# Fitting a minibinder to a Knr4/Smi1-like protein

The surface this binder covers runs from a strand-and-loop region, dotted with small and aromatic side chains, across polar loops to the side of a helix. It belongs to a Knr4/Smi1-like domain-containing protein from Actinomycetes.

The target, possibly a single domain of that protein: MTARDNLVRTVPPPPDVDSRVDWPRVEQDLGVSLPDDYKWLVERYGPGSFDGFLHVFQPVVPVATVRLVDRAERAAEILDQLREGGETIPYPTDELLAVGATDNGDTIYWVTRPEGAPNSWTITANGARNTKWPHFDGGLVEFLAAVMSGAYKMDVLPRSWPGPEPRFAPYPASGERRR

The starting 69-residue minibinder: MSKEEILREAIKDDLENKLMPEIKELKFDYKENSPYVYVEAIYIDLQGEERKRKFYLRLLKKVLEELRR

The two are predicted to dock like this:
């Protein structure tokens, strides 16, 4: 059973997602090629949260707080500030690409090694209040499937999350957030 | 810039990381010599729901240096 099959079974995607993305344009703007599993995830699930807490950044979305390019730039800026403040970060900044965040402000990163082979990238995370950098030796969809099923507990994430039946919650359409 | 302005800017930067796109009410309390500020926020989340959160924010070293000027 593939990692994609495991994720779909554990956290069913919403019906009728129309999230076609001009990936060549996104990759040109970002300056890097992206993993196939990320592209699948974006197009299969669309913008939203995993069990109301973990958000995967989107290439095209009206809100900058979850837009991939904006969060990549913001994360690099914060990492530089942490280094200047004397924090030891076990990855070079140019080998980290922010791909998600939690409502607590934890950041999920790709470790972008080897360069030019995005399908081989792995996952790390950093918590908002500590200097831990747990590493998951797999891709984004495998990571999500493992976390959402409870097969993997990443140290920076709350031990009581996700719930027993995790759900994907799409963001509301533009304008509906005013309610 | 006043200490309040320095703190408010640091908090606003952190709120983006915490995915709080629409702040309705923000209160904070800072004790001198602390590397932390206590924050209470009421906001509209990405799902459109009003939420209240209380947390301590660790201030970056650059911000702490600015507060001491």

At the start, binder L19 nestles among target H55, T65, A101 and T102, while binder L46 leans on target Y171. Along the target helix, binder D13, L60 and K61 meet R74, Q81 and G85, respectively.

All structures and binding outcomes here are computed, and none has been measured. Each trial changes the best binder so far, called the template.

## Trial 1: L46→H

With L46→H, the complex is likely looser than with the template. In this binder loop, histidine keeps leucine's contact with target Y171, reaches V66 and hydrogen bonds to T65. The added contacts don't explain the loss, though partly burying a polar ring may be costly.

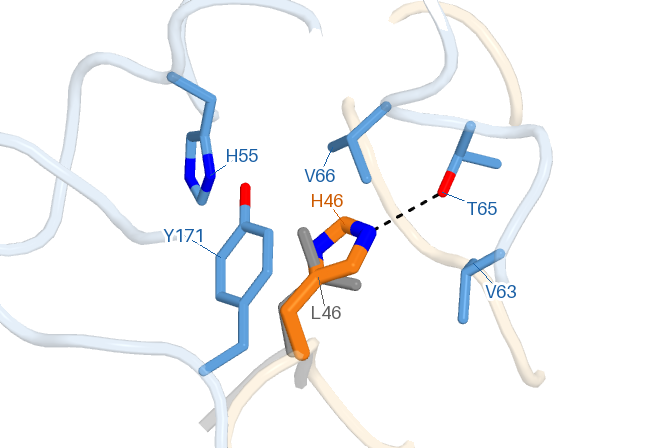
L46→H near target T65, V66 and Y171, with the old side chain gray, the new one orange and target residues blue. Only one of the repeated predictions is pictured each time, with dashes for its possible hydrogen bonds; the text follows the consensus of the predictions, so the two can differ.

## Trial 2: L46→P

Next comes L46→P, and modelled binding drops sharply. Leucine rests against target Y171, but the proline variant cannot be placed reliably. Proline restricts the backbone and may distort the loop.

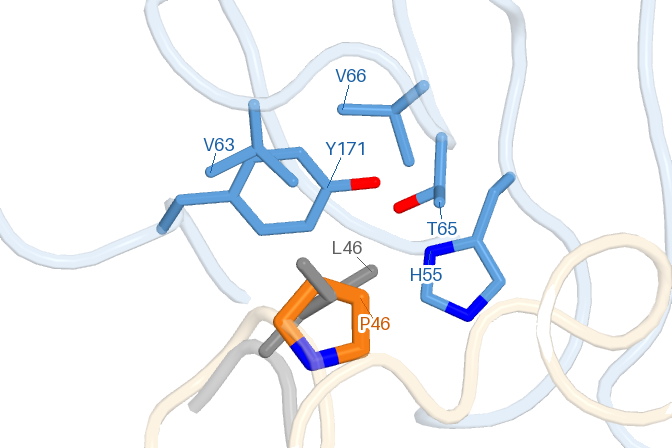
L46→P near target H55, V66 and Y171.

## Trial 3: L19→G/Y56→R

The predicted verdict on L19→G/Y56→R is greatly reduced binding, with no dependable binding position. Glycine removes the loop side chain that fills the space by target H55 and A101, a plausible cause. However, binder Y56, whose backbone hydrogen bonds to target R129, changes too, so the blame is uncertain.

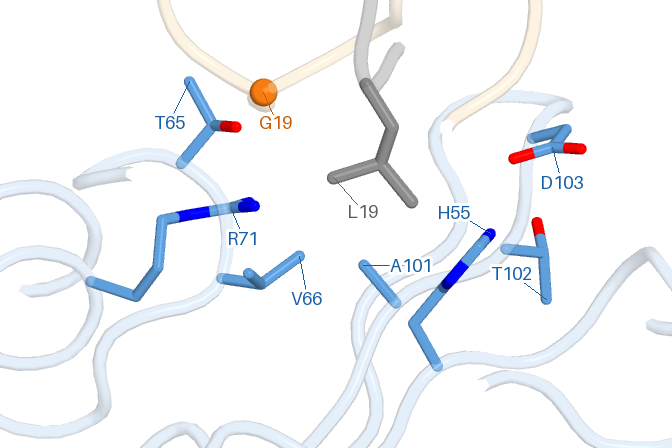
L19→G among target H55, T65, A101 and T102.

## Trial 4: D13→Q/N17→E

The D13→Q/N17→E variant is expected to bind about as tightly as the template. In the binder's first helix, position 13 lets go of target R74, while glutamate at 17 settles against I78, which asparagine only grazes. The effects may cancel, and neither change is kept.

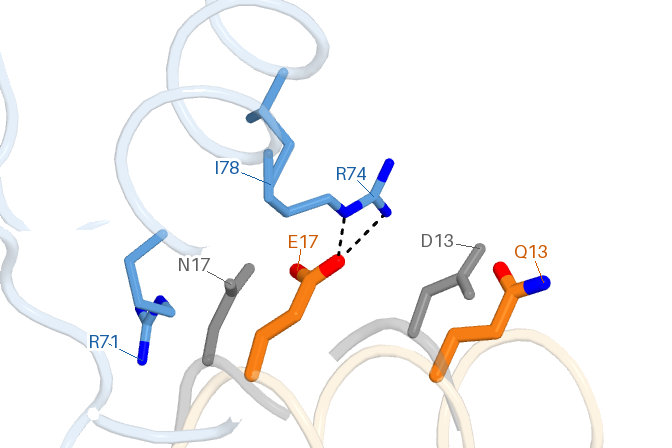
D13→Q/N17→E beside target R71, R74 and I78.

## Trial 5: N17→D

Carrying N17→D, the binder forms a stronger predicted interaction than the template does. Aspartate is about the size of asparagine but negatively charged, and it turns a glancing contact with target R74 into a salt bridge. Binder R58 also comes to rest on target R129. This design becomes the template.

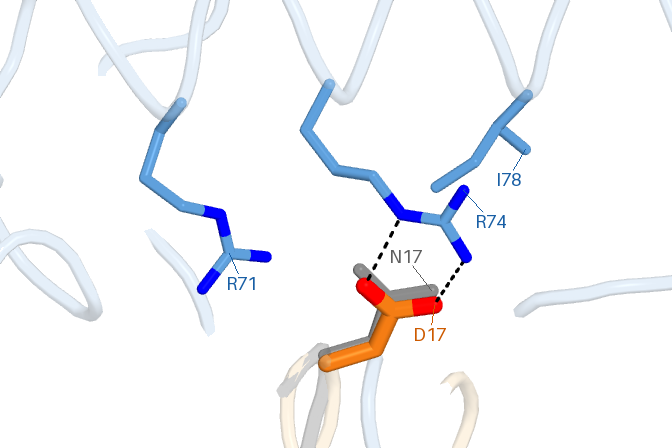
N17→D beside target R71, R74 and I78.

## Trial 6: L19→R/K61→E

Compared with the template, L19→R/K61→E shows a large loss of computed affinity, and no convincing complex emerges. Arginine brings bulk and charge to leucine's niche by target A101, while glutamate reverses the charge where the binder's second helix meets target G85. Either could be responsible.

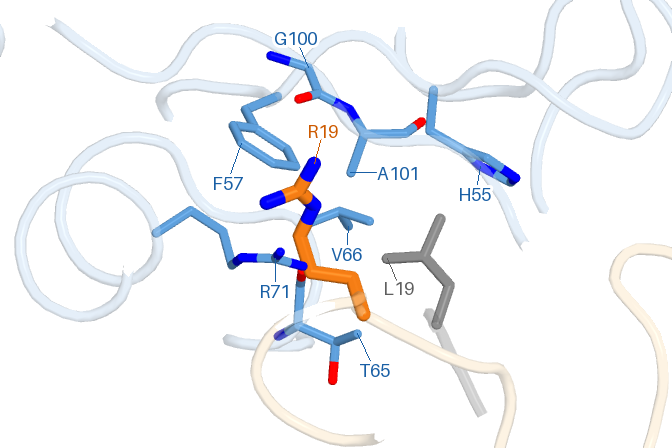
L19→R, overlaid on the template's pose, near target H55, T65 and A101.

## Trial 7: D17→N/R53→K

The complex bearing D17→N/R53→K is likely looser than the template's. Asparagine gives up the salt bridge to target R74. On the binder's third strand, lysine keeps arginine's hydrogen bond to the target D103 backbone but loses the one to N104. Undoing trial 5 may be explanation enough, so lysine's own effect is unclear.

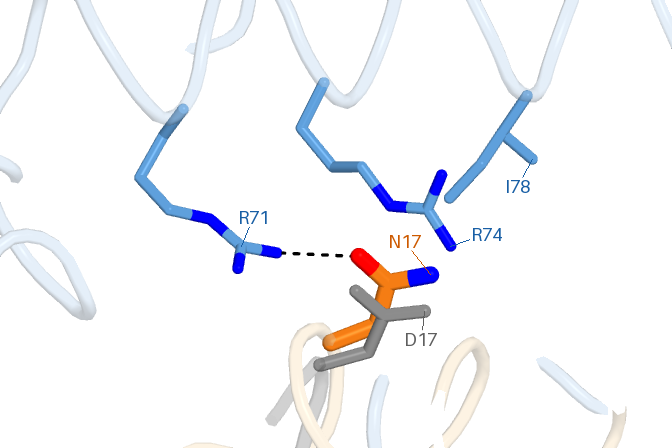
D17→N beside target R71, R74 and I78.

## Trial 8: L46→S/L60→S

With L46→S/L60→S, binding falls steeply in the model, and the binder's placement becomes uncertain. In the template, these loop leucines cover separate patches: L46 meets target Y171, and L60 meets target Q81 and R129. Small, polar serines probably cannot replace that greasy surface.

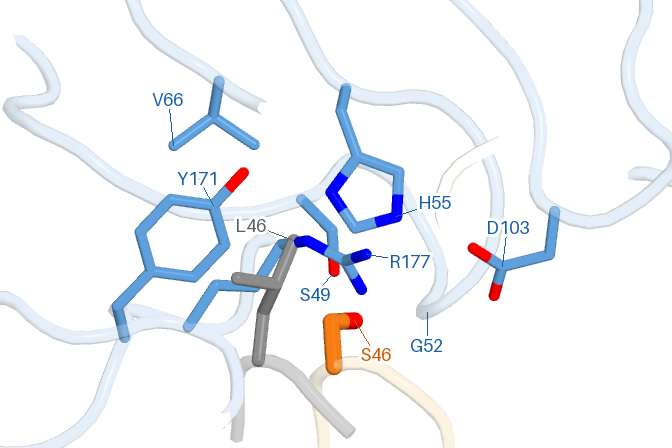
L46→S near target H55, V66 and Y171.

## Trial 9: E22→R/L46→Y

For E22→R/L46→Y, the computed verdict is much weaker binding, without a trustworthy docked structure. Binder E22, on the first strand, only brushes target R178, where arginine could be repelled. Tyrosine may also be too large for leucine's place beside target Y171.

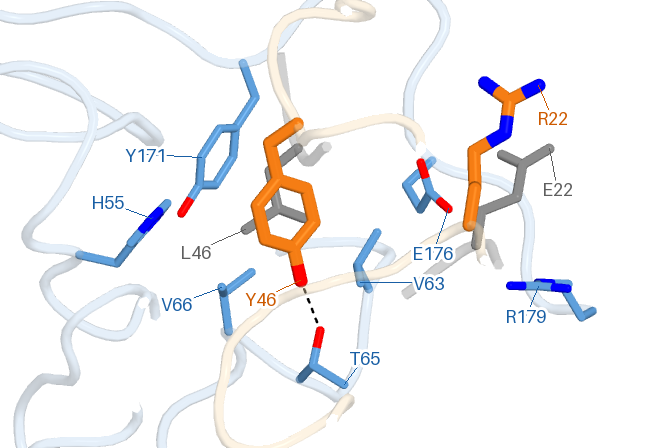
E22→R/L46→Y with target V66, Y171, E176 and R179.

## Trial 10: L46→I/G48→D

The L46→I/G48→D variant is predicted to bind far less tightly than the template. Isoleucine keeps target Y171 and adds V66, while aspartate, on the third strand, hydrogen bonds to the backbone of target R178, a residue glycine hardly reaches.

Elsewhere, binder R53 trades its hydrogen bond with target N104 for a salt bridge with D103, and binder L60 leaves target Q81. These exchanges don't readily explain so large a drop.

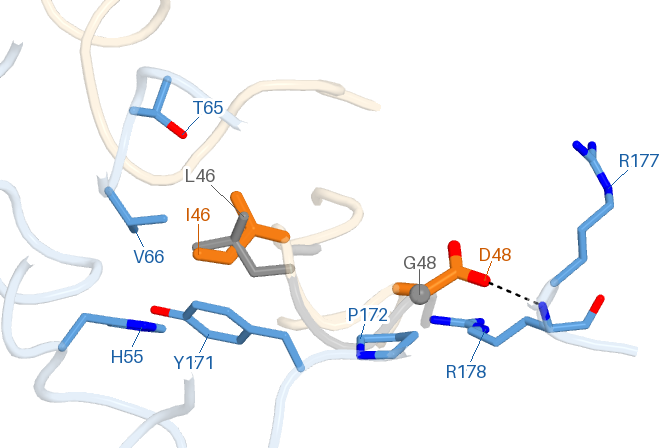
L46→I/G48→D with target V66, Y171 and R178.

## Trial 11: L19→I/Q47→F

With L19→I/Q47→F, the modelled interaction is weaker than the template's. Isoleucine, branched nearer the backbone, keeps target H55 and T65 but swaps A101 and T102 for D103. Phenylalanine, in a loop, spreads over target A169, Y171 and P172, sacrificing glutamine's hydrogen bond to the A169 backbone. Binder L60 also loses target Q81. The new packing apparently fails to repay these losses.

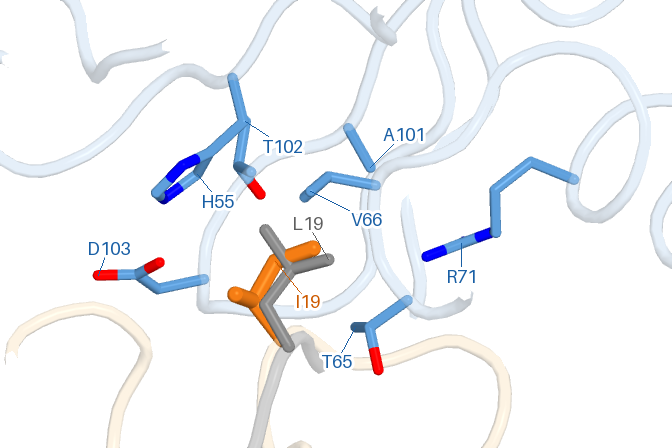
L19→I among target H55, T65, A101, T102 and D103.

## Trial 12: D17→N/S34→D

Relative to the template, D17→N/S34→D loses predicted affinity. Loop position 34, previously without a lasting contact, gains a salt bridge to target R129. Position 17 exchanges its bridge to target R74 for a backbone hydrogen bond to R71. The binder shifts, its L46 reaching target V66 while its R58 and L60 lose their packing against target R129 and Q81. Salt bridges, it seems, are not interchangeable.

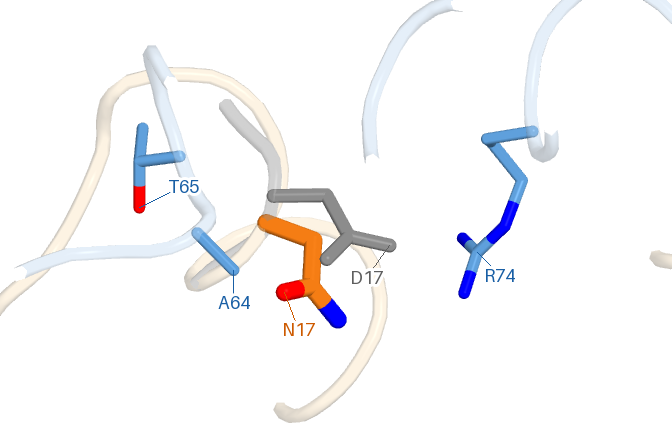
D17→N near target A64, T65 and R74, with the template overlaid on the variant's pose.

## Trial 13: K18→M

The complex with K18→M is likely about as tight as the template's. In the first helix, methionine drops lysine's hydrogen bond to the target N104 backbone but lies against N104 and G105. Binder R58 and L60 again lose their packing against target R129 and Q81. Lysine's charge appears dispensable, but the template stays.

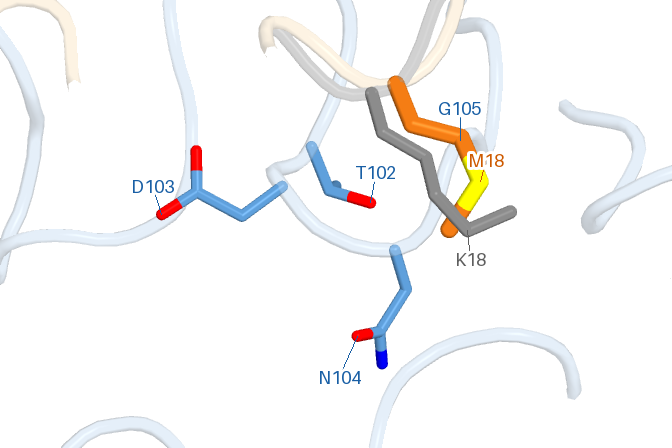
K18→M beside target N104 and G105.

## Trial 14: L60→F/K61→W

With L60→F/K61→W, modelled binding rises sharply. Phenylalanine retains target Q81 and R129 and extends to L82, while tryptophan takes over lysine's contact with target G85. Binder P21 gains target T65, though binder R53 loses its hydrogen bond to target N104.

Broad rings plausibly cover this helix better, especially where glycine leaves its backbone exposed. The changes share the credit, and both enter the template.

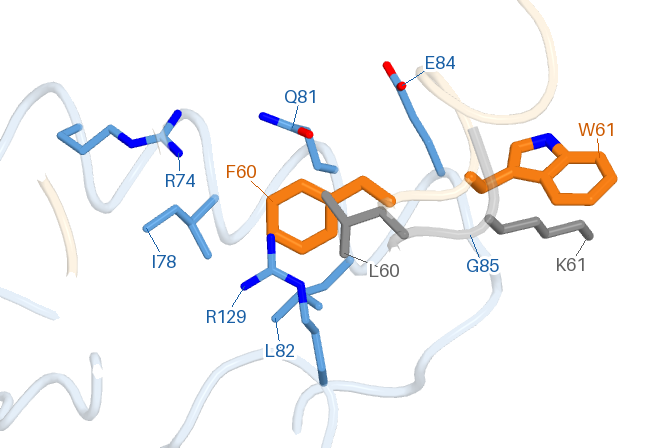
L60→F/K61→W with target Q81, L82, G85 and R129.

## Trial 15: L57→M/F60→Y

The predicted verdict on L57→M/F60→Y is severely reduced binding. Tyrosine keeps target Q81 and R129 but loses L82, perhaps because its hydroxyl suits that nonpolar spot poorly. On the third strand, methionine only skims target R129, which leucine presses against, and binder R58 loses a hydrogen bond to the R129 backbone. Either change could matter.

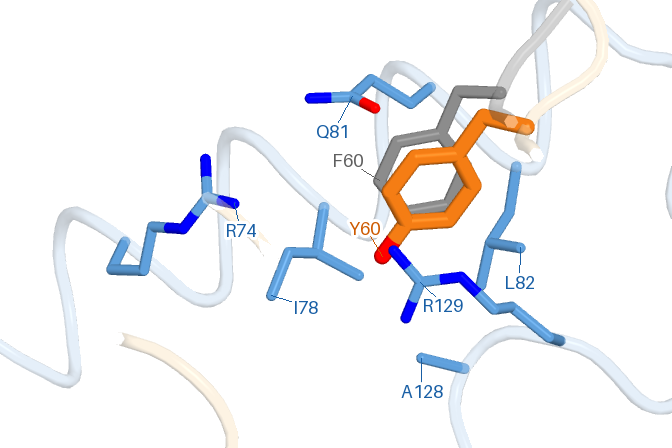
F60→Y with target I78, Q81, L82 and R129.

## Trial 16: L15→A/Y56→R

The L15→A/Y56→R variant is expected to bind more tightly than the template, and both changes are kept. Neither position 15, in the first helix, nor 56, on the third strand, holds a steady target contact in the template or the variant. Binder F60 newly reaches target I78, so the benefit may be indirect, perhaps a small settling of the fold.

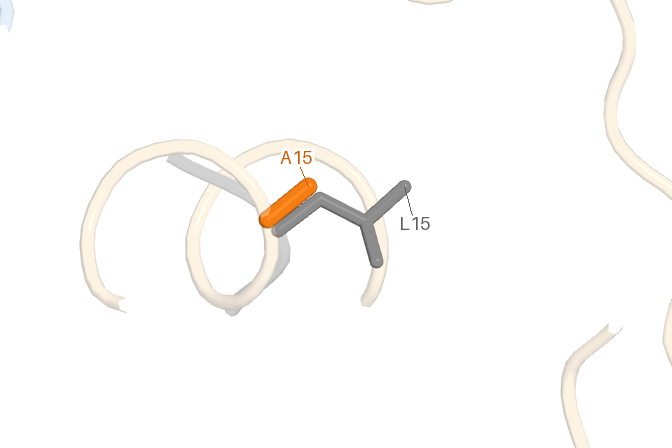
L15→A, with no target residue near enough to draw.

## What this target wants

The best design comes from trial 16 and carries L15→A/N17→D/Y56→R/L60→F/K61→W. Its interface is confidently modelled, and its predicted binding is far better than at the start.

Its sequence: MSKEEILREAIKDDAEDKLMPEIKELKFDYKENSPYVYVEAIYIDLQGEERKRKFRLRLFWKVLEELRR

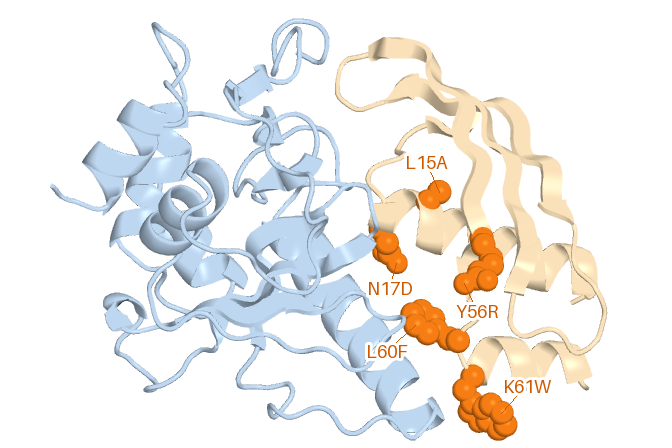
The final complex, with the target pale blue, the binder pale orange and side chains that differ from the start as orange spheres.

Along the target helix, the predictions favor aspartate at binder position 17 to pair with target R74. They also favor an aromatic pair: binder F60 against target I78, Q81, L82 and R129, and binder W61 over target E84 and G85.

Across the strands and loops, they favor keeping binder L19 by target H55 and A101, and binder L46 on target Y171. Binder Q47 and R53 supply hydrogen bonds to the target backbone, while binder position 18 accepts lysine or methionine.

Every variant replacing binder L19 or L46 fares worse in the predictions, although only histidine and proline at 46 are tested alone. Designs that remove the charge at 17 or combine M57 with Y60 are also disfavored. Extra contacts alone are a poor guide here, since several variants add them and still lose predicted affinity.